Designing a nanobody against a cupin protein

A histidine set between two prolines marks one loop of the site studied here, on the Cupin type-2 domain-containing protein from Desulfovibrio subterraneus. The binder is a nanobody, and both chains are numbered sequentially. All structures and binding outcomes below come from computation rather than experiment.

Target sequence: MLNNPFLNSHIALADADICCSEVSWNPHPAFTGVALRHMVTSGHTQGRFSIHLVRVDPGCVLETHNHPDNWEFHSVVSGSARCELDGRITEYAAGVCGVMPQGVAHKVVAGDDGVFILATFVPALL

Starting nanobody: DVQLVESGGGLVQPGGSLRLSCAASGRTFSSYFLGWFRQAPGKAREFVVAISSGGIPFDAVSLEGRFTISRDNAKNTVYLQINSLRPEDTAVYYCASLTWAFGPDGKFNLRAKYWGQGTLVTVSS

Predicted starting complex, target first:
């Protein structure tokens, strides 16, 4: 049972709101138990950044990967995980943040309750 | 940057087998999905098979398991084993580094970031 205020709240834009509950989950086709909501996208920011809610289900793994064109910032919303960033391990819990430099390998192993991470990409991922 | 060099192509008879290699250099080899594409004469380049950073393969349904991918992270090398070769497998085979990206609909897709130069496989009597 994870408390995640980003599931049913809203995102205020200059001229509209995004209703978070209406943002679709996009499951990862190769990483079981991993899905993303695209909360803020290129269209909202003129390509400057994007923000995504990442869900990793209990015991599931966001396998080792990198982002060759983007820096990524993790803000752990709820749950627990272990993040491996270029060999360094950080224990994720609510309020912990991580900086993923462009092109640097990282992996997230969700704990027994899973994890929700708000991920910001610069420039926009989508 | 990632540099990819394919080898192992050549002339083979139908029903034969061939093993292609892709030597990778550059940062974080183990963090890329790696895959093989091919381009037959006069046709579009098509996806063949890929392997995740954790070693989980996935392939194009149309190839029905004749193509087996493996990776050796210690040697920074990906292999493609091609069995029961047919004349329609004649193509230039390309190694690629792959990242997960998104289409306009917000769904995941694979995008090739870096390509090798290709190695020619010819299946002929």
């Amino acid at each position: 049972m994870l408390n995640n205020p980003f599931l049913n709240s809203h995102i205020a834009l200059a001229d509209a709101d995004i209703c978070c509950s209406e943002v679709s989950w996009n499951p990862h086709p190769a990483f079981t138990g991993v899905a993303l909501r695209h909360m803020v996208t290129s269209g909202h920011t003129q390509g400057r950044f994007s923000i995504h809610l990442v869900r990793v289900d209990p015991g599931c793994v966001l396998e080792t990967h990198n982002h060759p064109d983007n820096w990524e910032f993790h803000s752990v919303v709820s749950g627990s995980a272990r993040c491996e960033l270029d060999g360094r391990i950080t224990e994720y819990a609510a309020g912990v943040c991580g900086v993923m430099p462009q092109g640097v390998a990282h992996k997230v192993v969700a704990g027994d309750d899973g994890v929700f991470i708000l991920a910001t990409f610069v420039p926009a991922l989508l | 940057d990632v540099q990819l060099v394919e080898s192992g192509g050549g002339l083979v008879q139908p029903g034969g087998s061939l093993r292609l290699s892709c030597a990778a250099s550059g940062r974080t080899f183990s963090s890329y999905f790696l895959g093989w594409f091919r381009q037959a004469p006069g046709k579009a380049r098509e996806f063949v098979v890929a392997i995740s950073s954790g070693g989980i393969p996935f392939d194009a349904v149309s190839l029905e398991g004749r193509f087996t991918i493996s990776r050796d992270n210690a040697k920074n090398t990906v292999y493609l084993q091609i069995n029961s070769l047919r004349p329609e497998d004649t193509a230039v085979y390309y190694c690629a580094s792959l990242t997960w990206a998104f289409g306009p609909d917000g769904k995941f897709n694979l995008r090739a970031k870096y390509w090798g130069q290709g190695t020619l496989v010819t299946v002929s009597s």

Each mutant is built on the best design so far, called the reference, and compared with it. Mutations are always in the binder and carry forward only where stated.

1. Does S31R/G54Y bind more strongly than the reference? Prediction: No, binding weakens greatly. In the reference, CDR1 Ser31 hydrogen-bonds to target Asn66 and rests on target Ala105, while CDR2 Gly54 grazes target Glu63. The mutant has no reliable docked structure. Two small residues become bulky, so crowding at either is plausible.

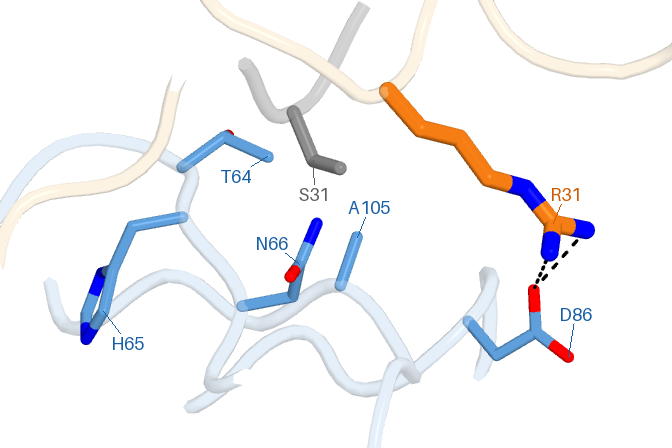
S31R near target Asn66 and Ala105, with the old side chain gray, the new one orange and target residues blue. These views use one predicted model apiece and draw its polar contacts as dashes; the text goes by what most predictions agree on, which may be fewer bonds.

2. How does W100F/F108Y affect the binder? Prediction: It probably underperforms the reference. Both CDR3 rings originally lie against target His28 and Pro29, with Trp100 also reaching target Ala30, and Phe108 target Pro27 and Leu36. The mutant cannot be placed with confidence. The smaller ring at 100 may cover too little, or the hydroxyl at 108 may fit poorly.

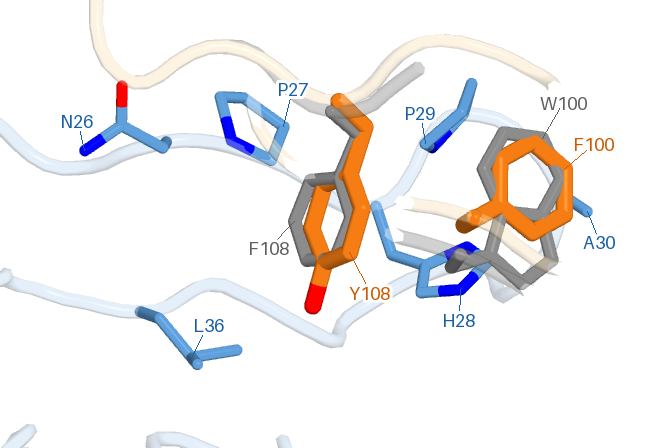
W100F and F108Y beside target Pro27, His28, Pro29, Ala30 and Leu36.

3. Where should G54R/K113F rank against the reference? Prediction: Far below it. CDR3 Lys113 normally leans on target Pro68 and forms a salt bridge with target Asp69, which phenylalanine cannot do. Arginine at 54 might seem suited to target Glu63, but it also adds bulk. With no dependable model of the complex, the cause stays open.

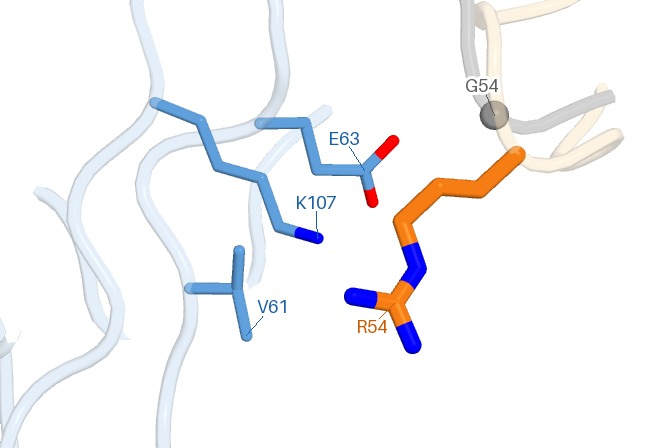
G54R near target Val61, Glu63 and Lys107.

4. What does G103S/D105G do to binding? Prediction: It leaves binding about as is. In CDR3, serine at 103 brushes target Leu126 just as glycine did, and position 105 gives up a faint contact with target Asn26. Binder Thr99 gains a hydrogen bond to the target Asn66 backbone, while binder Trp100 leaves target Ala30. Both mutated positions appear peripheral.

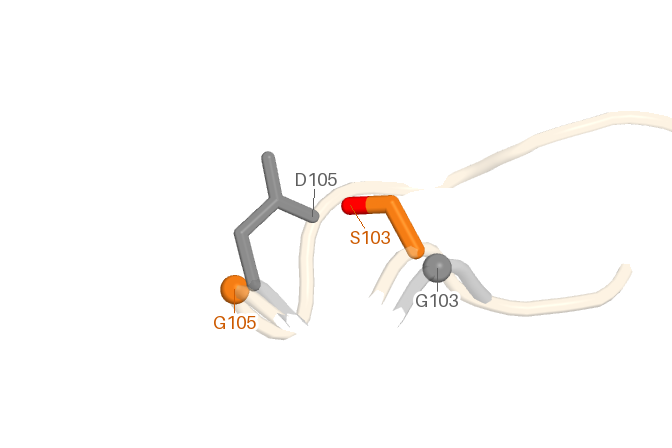
G103S and D105G, with no target residue near enough to be drawn.

5. Does G106S/F108S strengthen binding? Prediction: No, it is much weaker. The reference's Gly106 backbone, in CDR3, hydrogen-bonds to target His38, and its Phe108 covers the target's proline-rich loop. No convincing binding arrangement emerges for the mutant. Serine cannot replace a ring's surface, though losing glycine's flexibility could also matter.

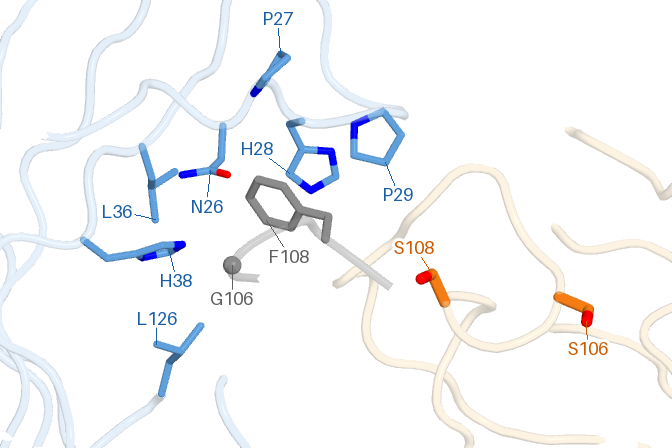
G106S and F108S, overlaid on the reference pose, near target Pro27, His28, Pro29 and His38.

6. How does D105G/K113R affect the binder? Prediction: It probably matches the reference. Arg113 reproduces lysine's packing on target Pro68 and its salt bridge to target Asp69, and position 105 stays in marginal contact with target Asn26. Either long, positive side chain seems to serve.

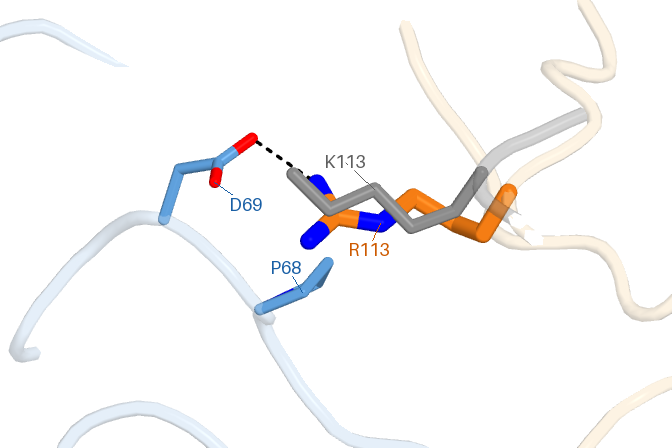
K113R beside target Pro68 and Asp69.

7. Where should S31G/S53T rank? Prediction: Above the reference, which it replaces. Gly31 gives up serine's contact with target Ala105 and now bonds backbone to backbone with target Asn66. The backbone of binder Ser30 gains a hydrogen bond to that asparagine too. In CDR2, Thr53 keeps serine's packing on target Thr64 and the hydrogen bond to its backbone. Glycine may let CDR1 settle closer, and threonine's methyl may steady its own contact, but their shares cannot be separated.

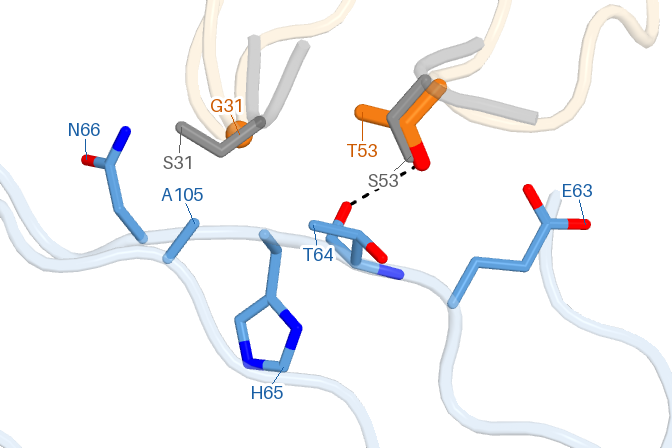
S31G and S53T near target Thr64, Asn66 and Ala105.

8. What does F102Y/K113V do to binding? Prediction: It erodes binding. In CDR3, Tyr102 keeps phenylalanine's packing on target His38, Leu125 and Leu126 and adds a hydrogen bond to the histidine. Val113 still touches target Pro68 but cannot pair with target Asp69. The binder also loses backbone hydrogen bonds from Ser30 and Gly106, and its Phe108 leaves target Pro27. One new bond apparently fails to offset these losses.

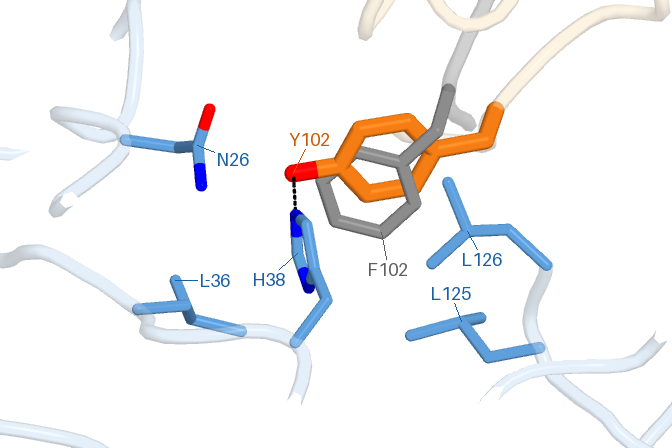
F102Y among target His38, Leu125 and Leu126.

9. Does T99S/F108W bind more strongly than the reference? Prediction: Yes, and it becomes the reference. CDR3 Ser99 sits against target Pro68 as threonine did. Trp108 retains most of phenylalanine's packing, on target Asn26, His28, Pro29 and Leu36, and adds hydrogen bonds to the backbone of target Asn26 and Pro27. Tryptophan offers both a broad face and an NH donor, which likely suits this loop, though Ser99 may contribute.

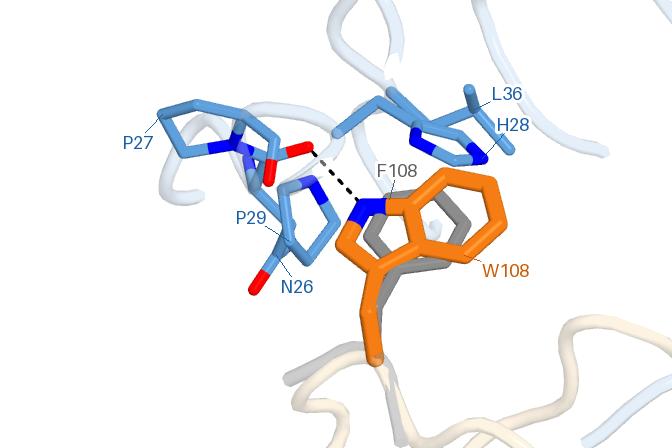
F108W against target Asn26, Pro27, His28, Pro29 and Leu36.

10. How does G54S/F102L affect the binder? Prediction: It probably outperforms the reference, and both mutations carry forward. Ser54, like glycine, only skims target Glu63. Leu102 keeps target Leu125 and Leu126 but gives up the ring's contacts with target Leu36 and His38. Binder Gly106 switches its backbone hydrogen bond from target His38 to Asn26, and binder Trp108 now bonds to that asparagine's side chain in place of its backbone. Leucine may let CDR3 seat better while preserving a hydrophobic contact, but it is not tested alone.

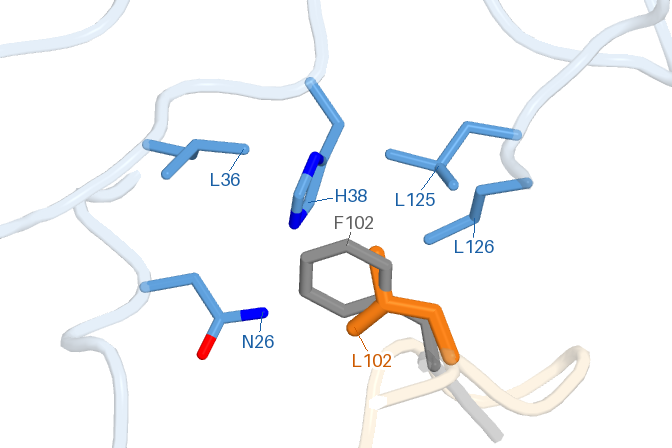
F102L near target Leu36, His38, Leu125 and Leu126.

11. Where should L102N/W108A rank? Prediction: Below the reference. Polar Asn102 hardly reaches target Leu126, where leucine packed against both target leucines. Ala108 loses tryptophan's hydrogen bonds and loop packing, touching target His38 and Leu126 instead as the binder shifts. Binder Tyr32 and Ser54 find new hydrogen bonds, but binder Gly31 and Tyr32 let go of target Asn66. Removing two hydrophobic anchors plausibly unseats the nanobody.

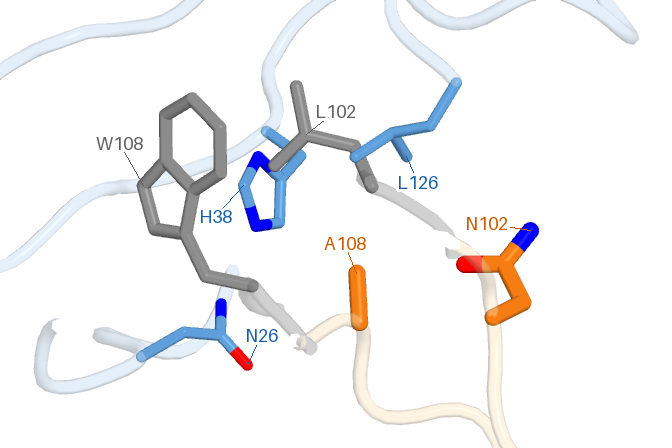
L102N and W108A near target Asn26, His38 and Leu126, with the reference binder overlaid on the new pose.

12. What does T53K/S54V do to binding? Prediction: It erodes binding severely. Thr53 had fitted against target Thr64 and bonded to its backbone, with Ser54 at the edge of target Glu63. The mutant's placement is uncertain. Lysine lacks the short hydroxyl-bearing side chain for that bond, and branched valine may crowd the turn.

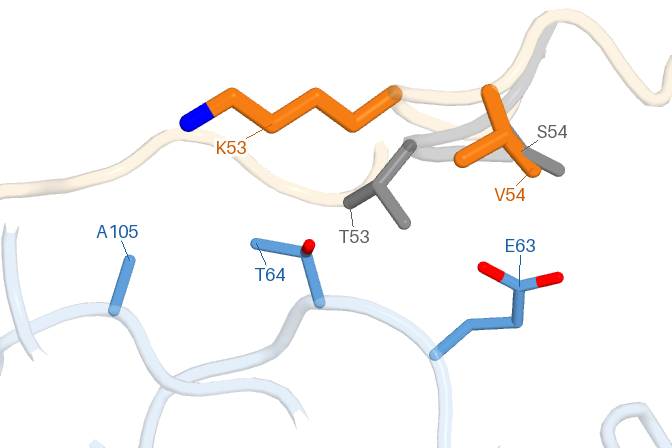
T53K and S54V, overlaid on the reference pose, near target Glu63 and Thr64.

13. Does T53S/W108F strengthen binding? Prediction: No, binding falls sharply. Ser53 keeps the hydrogen bond to target Thr64 but loses the packing. Phe108 still covers target His28, Pro29 and Leu36, but cannot make tryptophan's hydrogen bonds to target Asn26 and Pro27. Binder Gly106 swings back to target His38. Both mutations restore starting residues, suggesting that the methyl, the indole or both matter.

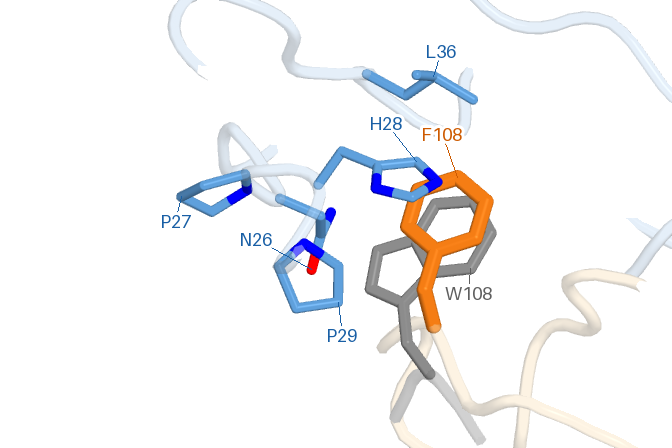
W108F against target Asn26, Pro27, His28, Pro29 and Leu36.

14. How does Y32V/S99G affect the binder? Prediction: It probably underperforms the reference by a wide margin. CDR1 Tyr32 had spanned target Asn66 and Pro68, with binder Ser99 also on the proline. The mutant yields no trustworthy complex. Shrinking both residues may leave the proline uncovered, and glycine may loosen CDR3.

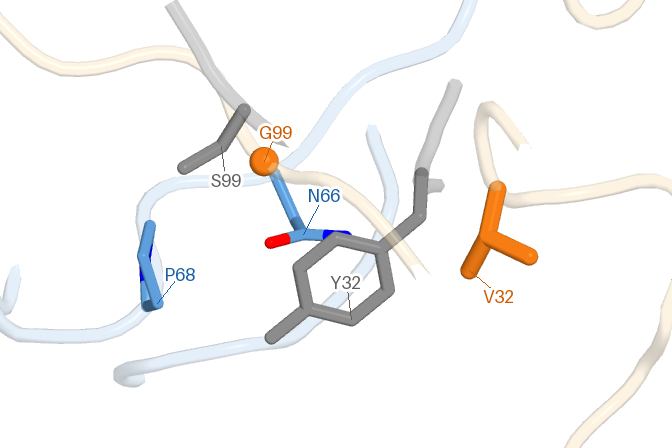
Y32V and S99G near target Asn66 and Pro68.

15. Where should G31S/W108N rank? Prediction: Far below the reference. The mutations alter the glycine that bonds to the target Asn66 backbone and the tryptophan spread over target His28, Pro29 and Leu36, and no clear docking results. Asparagine can donate hydrogen bonds but has no broad face, so polarity alone may be insufficient at 108. Ser31 could add to the loss.

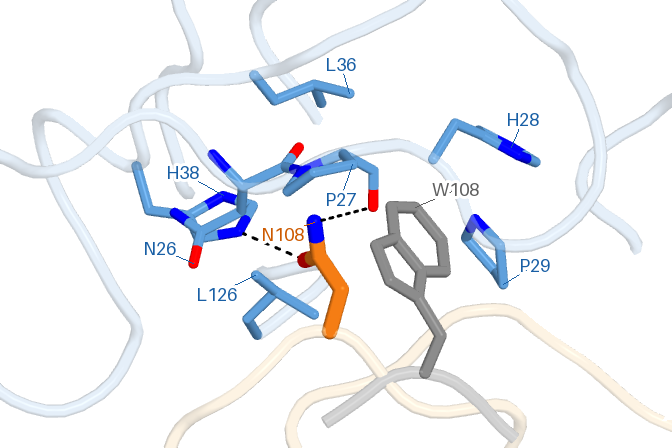
W108N near target Asn26, Pro27, His28, Pro29 and Leu36.

16. What does T53S/S99T do to binding? Prediction: It erodes binding greatly. Ser53 loses threonine's hydrogen bond and scarcely meets target Thr64. Thr99 stays on target Pro68 and adds a hydrogen bond to the target Asn66 backbone. However, binder Ser30 loses its bond to that asparagine, and binder Trp108 its bonds to target Asn26 and Pro27. As in mutant 13, T53S accompanies a large drop, which implicates the methyl without proving its role.

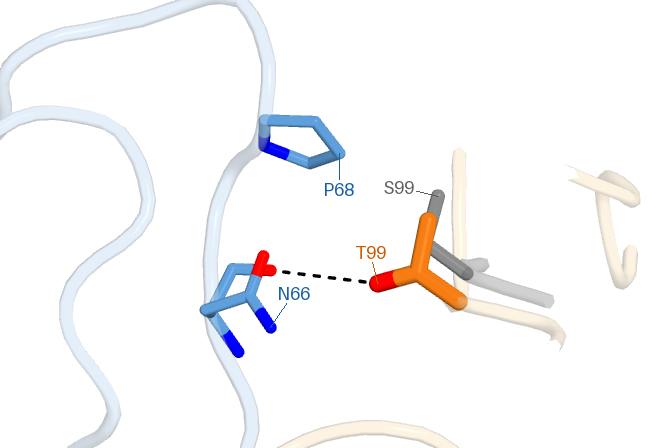
S99T beside target Asn66 and Pro68.

The best design is mutant 10, carrying S31G/T99S/F108W along with S53T/G54S/F102L. It is predicted to bind far better than the starting nanobody, with a confidently modelled interface.

Final nanobody: DVQLVESGGGLVQPGGSLRLSCAASGRTFSGYFLGWFRQAPGKAREFVVAISTSGIPFDAVSLEGRFTISRDNAKNTVYLQINSLRPEDTAVYYCASLSWALGPDGKWNLRAKYWGQGTLVTVSS

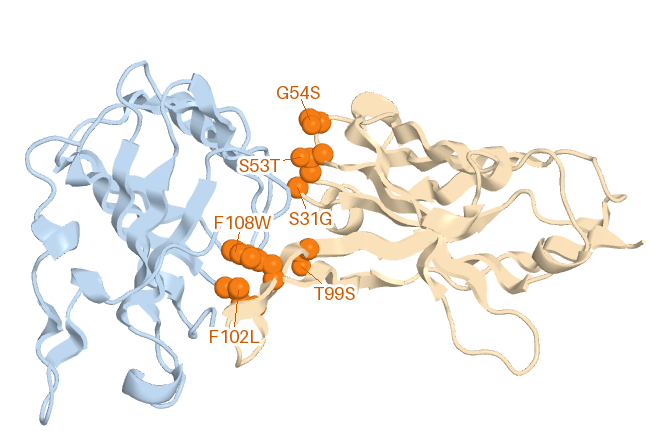
The final complex, with the target pale blue, the binder pale orange and the side chains changed from the start as orange spheres.

The predictions favor large aromatics over the target's His28 and Pro29: binder Trp100 for packing, and binder Trp108 for packing plus hydrogen bonds to target Asn26 and Pro27. Binder Gly106 adds a backbone bond to target Asn26, and binder Leu102 suits target Leu125 and Leu126. Across the site, they favor binder Gly31 against target Asn66, Thr53 against target Thr64, Tyr32 and Ser99 around target Pro68, and lysine or arginine at 113 for target Asp69. Binder positions 103 and 105 appear tolerant.

Since mutations come in pairs, the cautions are inferences. The predictions argue against bulk at binder positions 31, 53 and 54, serine in place of Thr53, shrinking the aromatics at 32, 100 or 108, a polar residue at 102, and losing the positive charge at 113.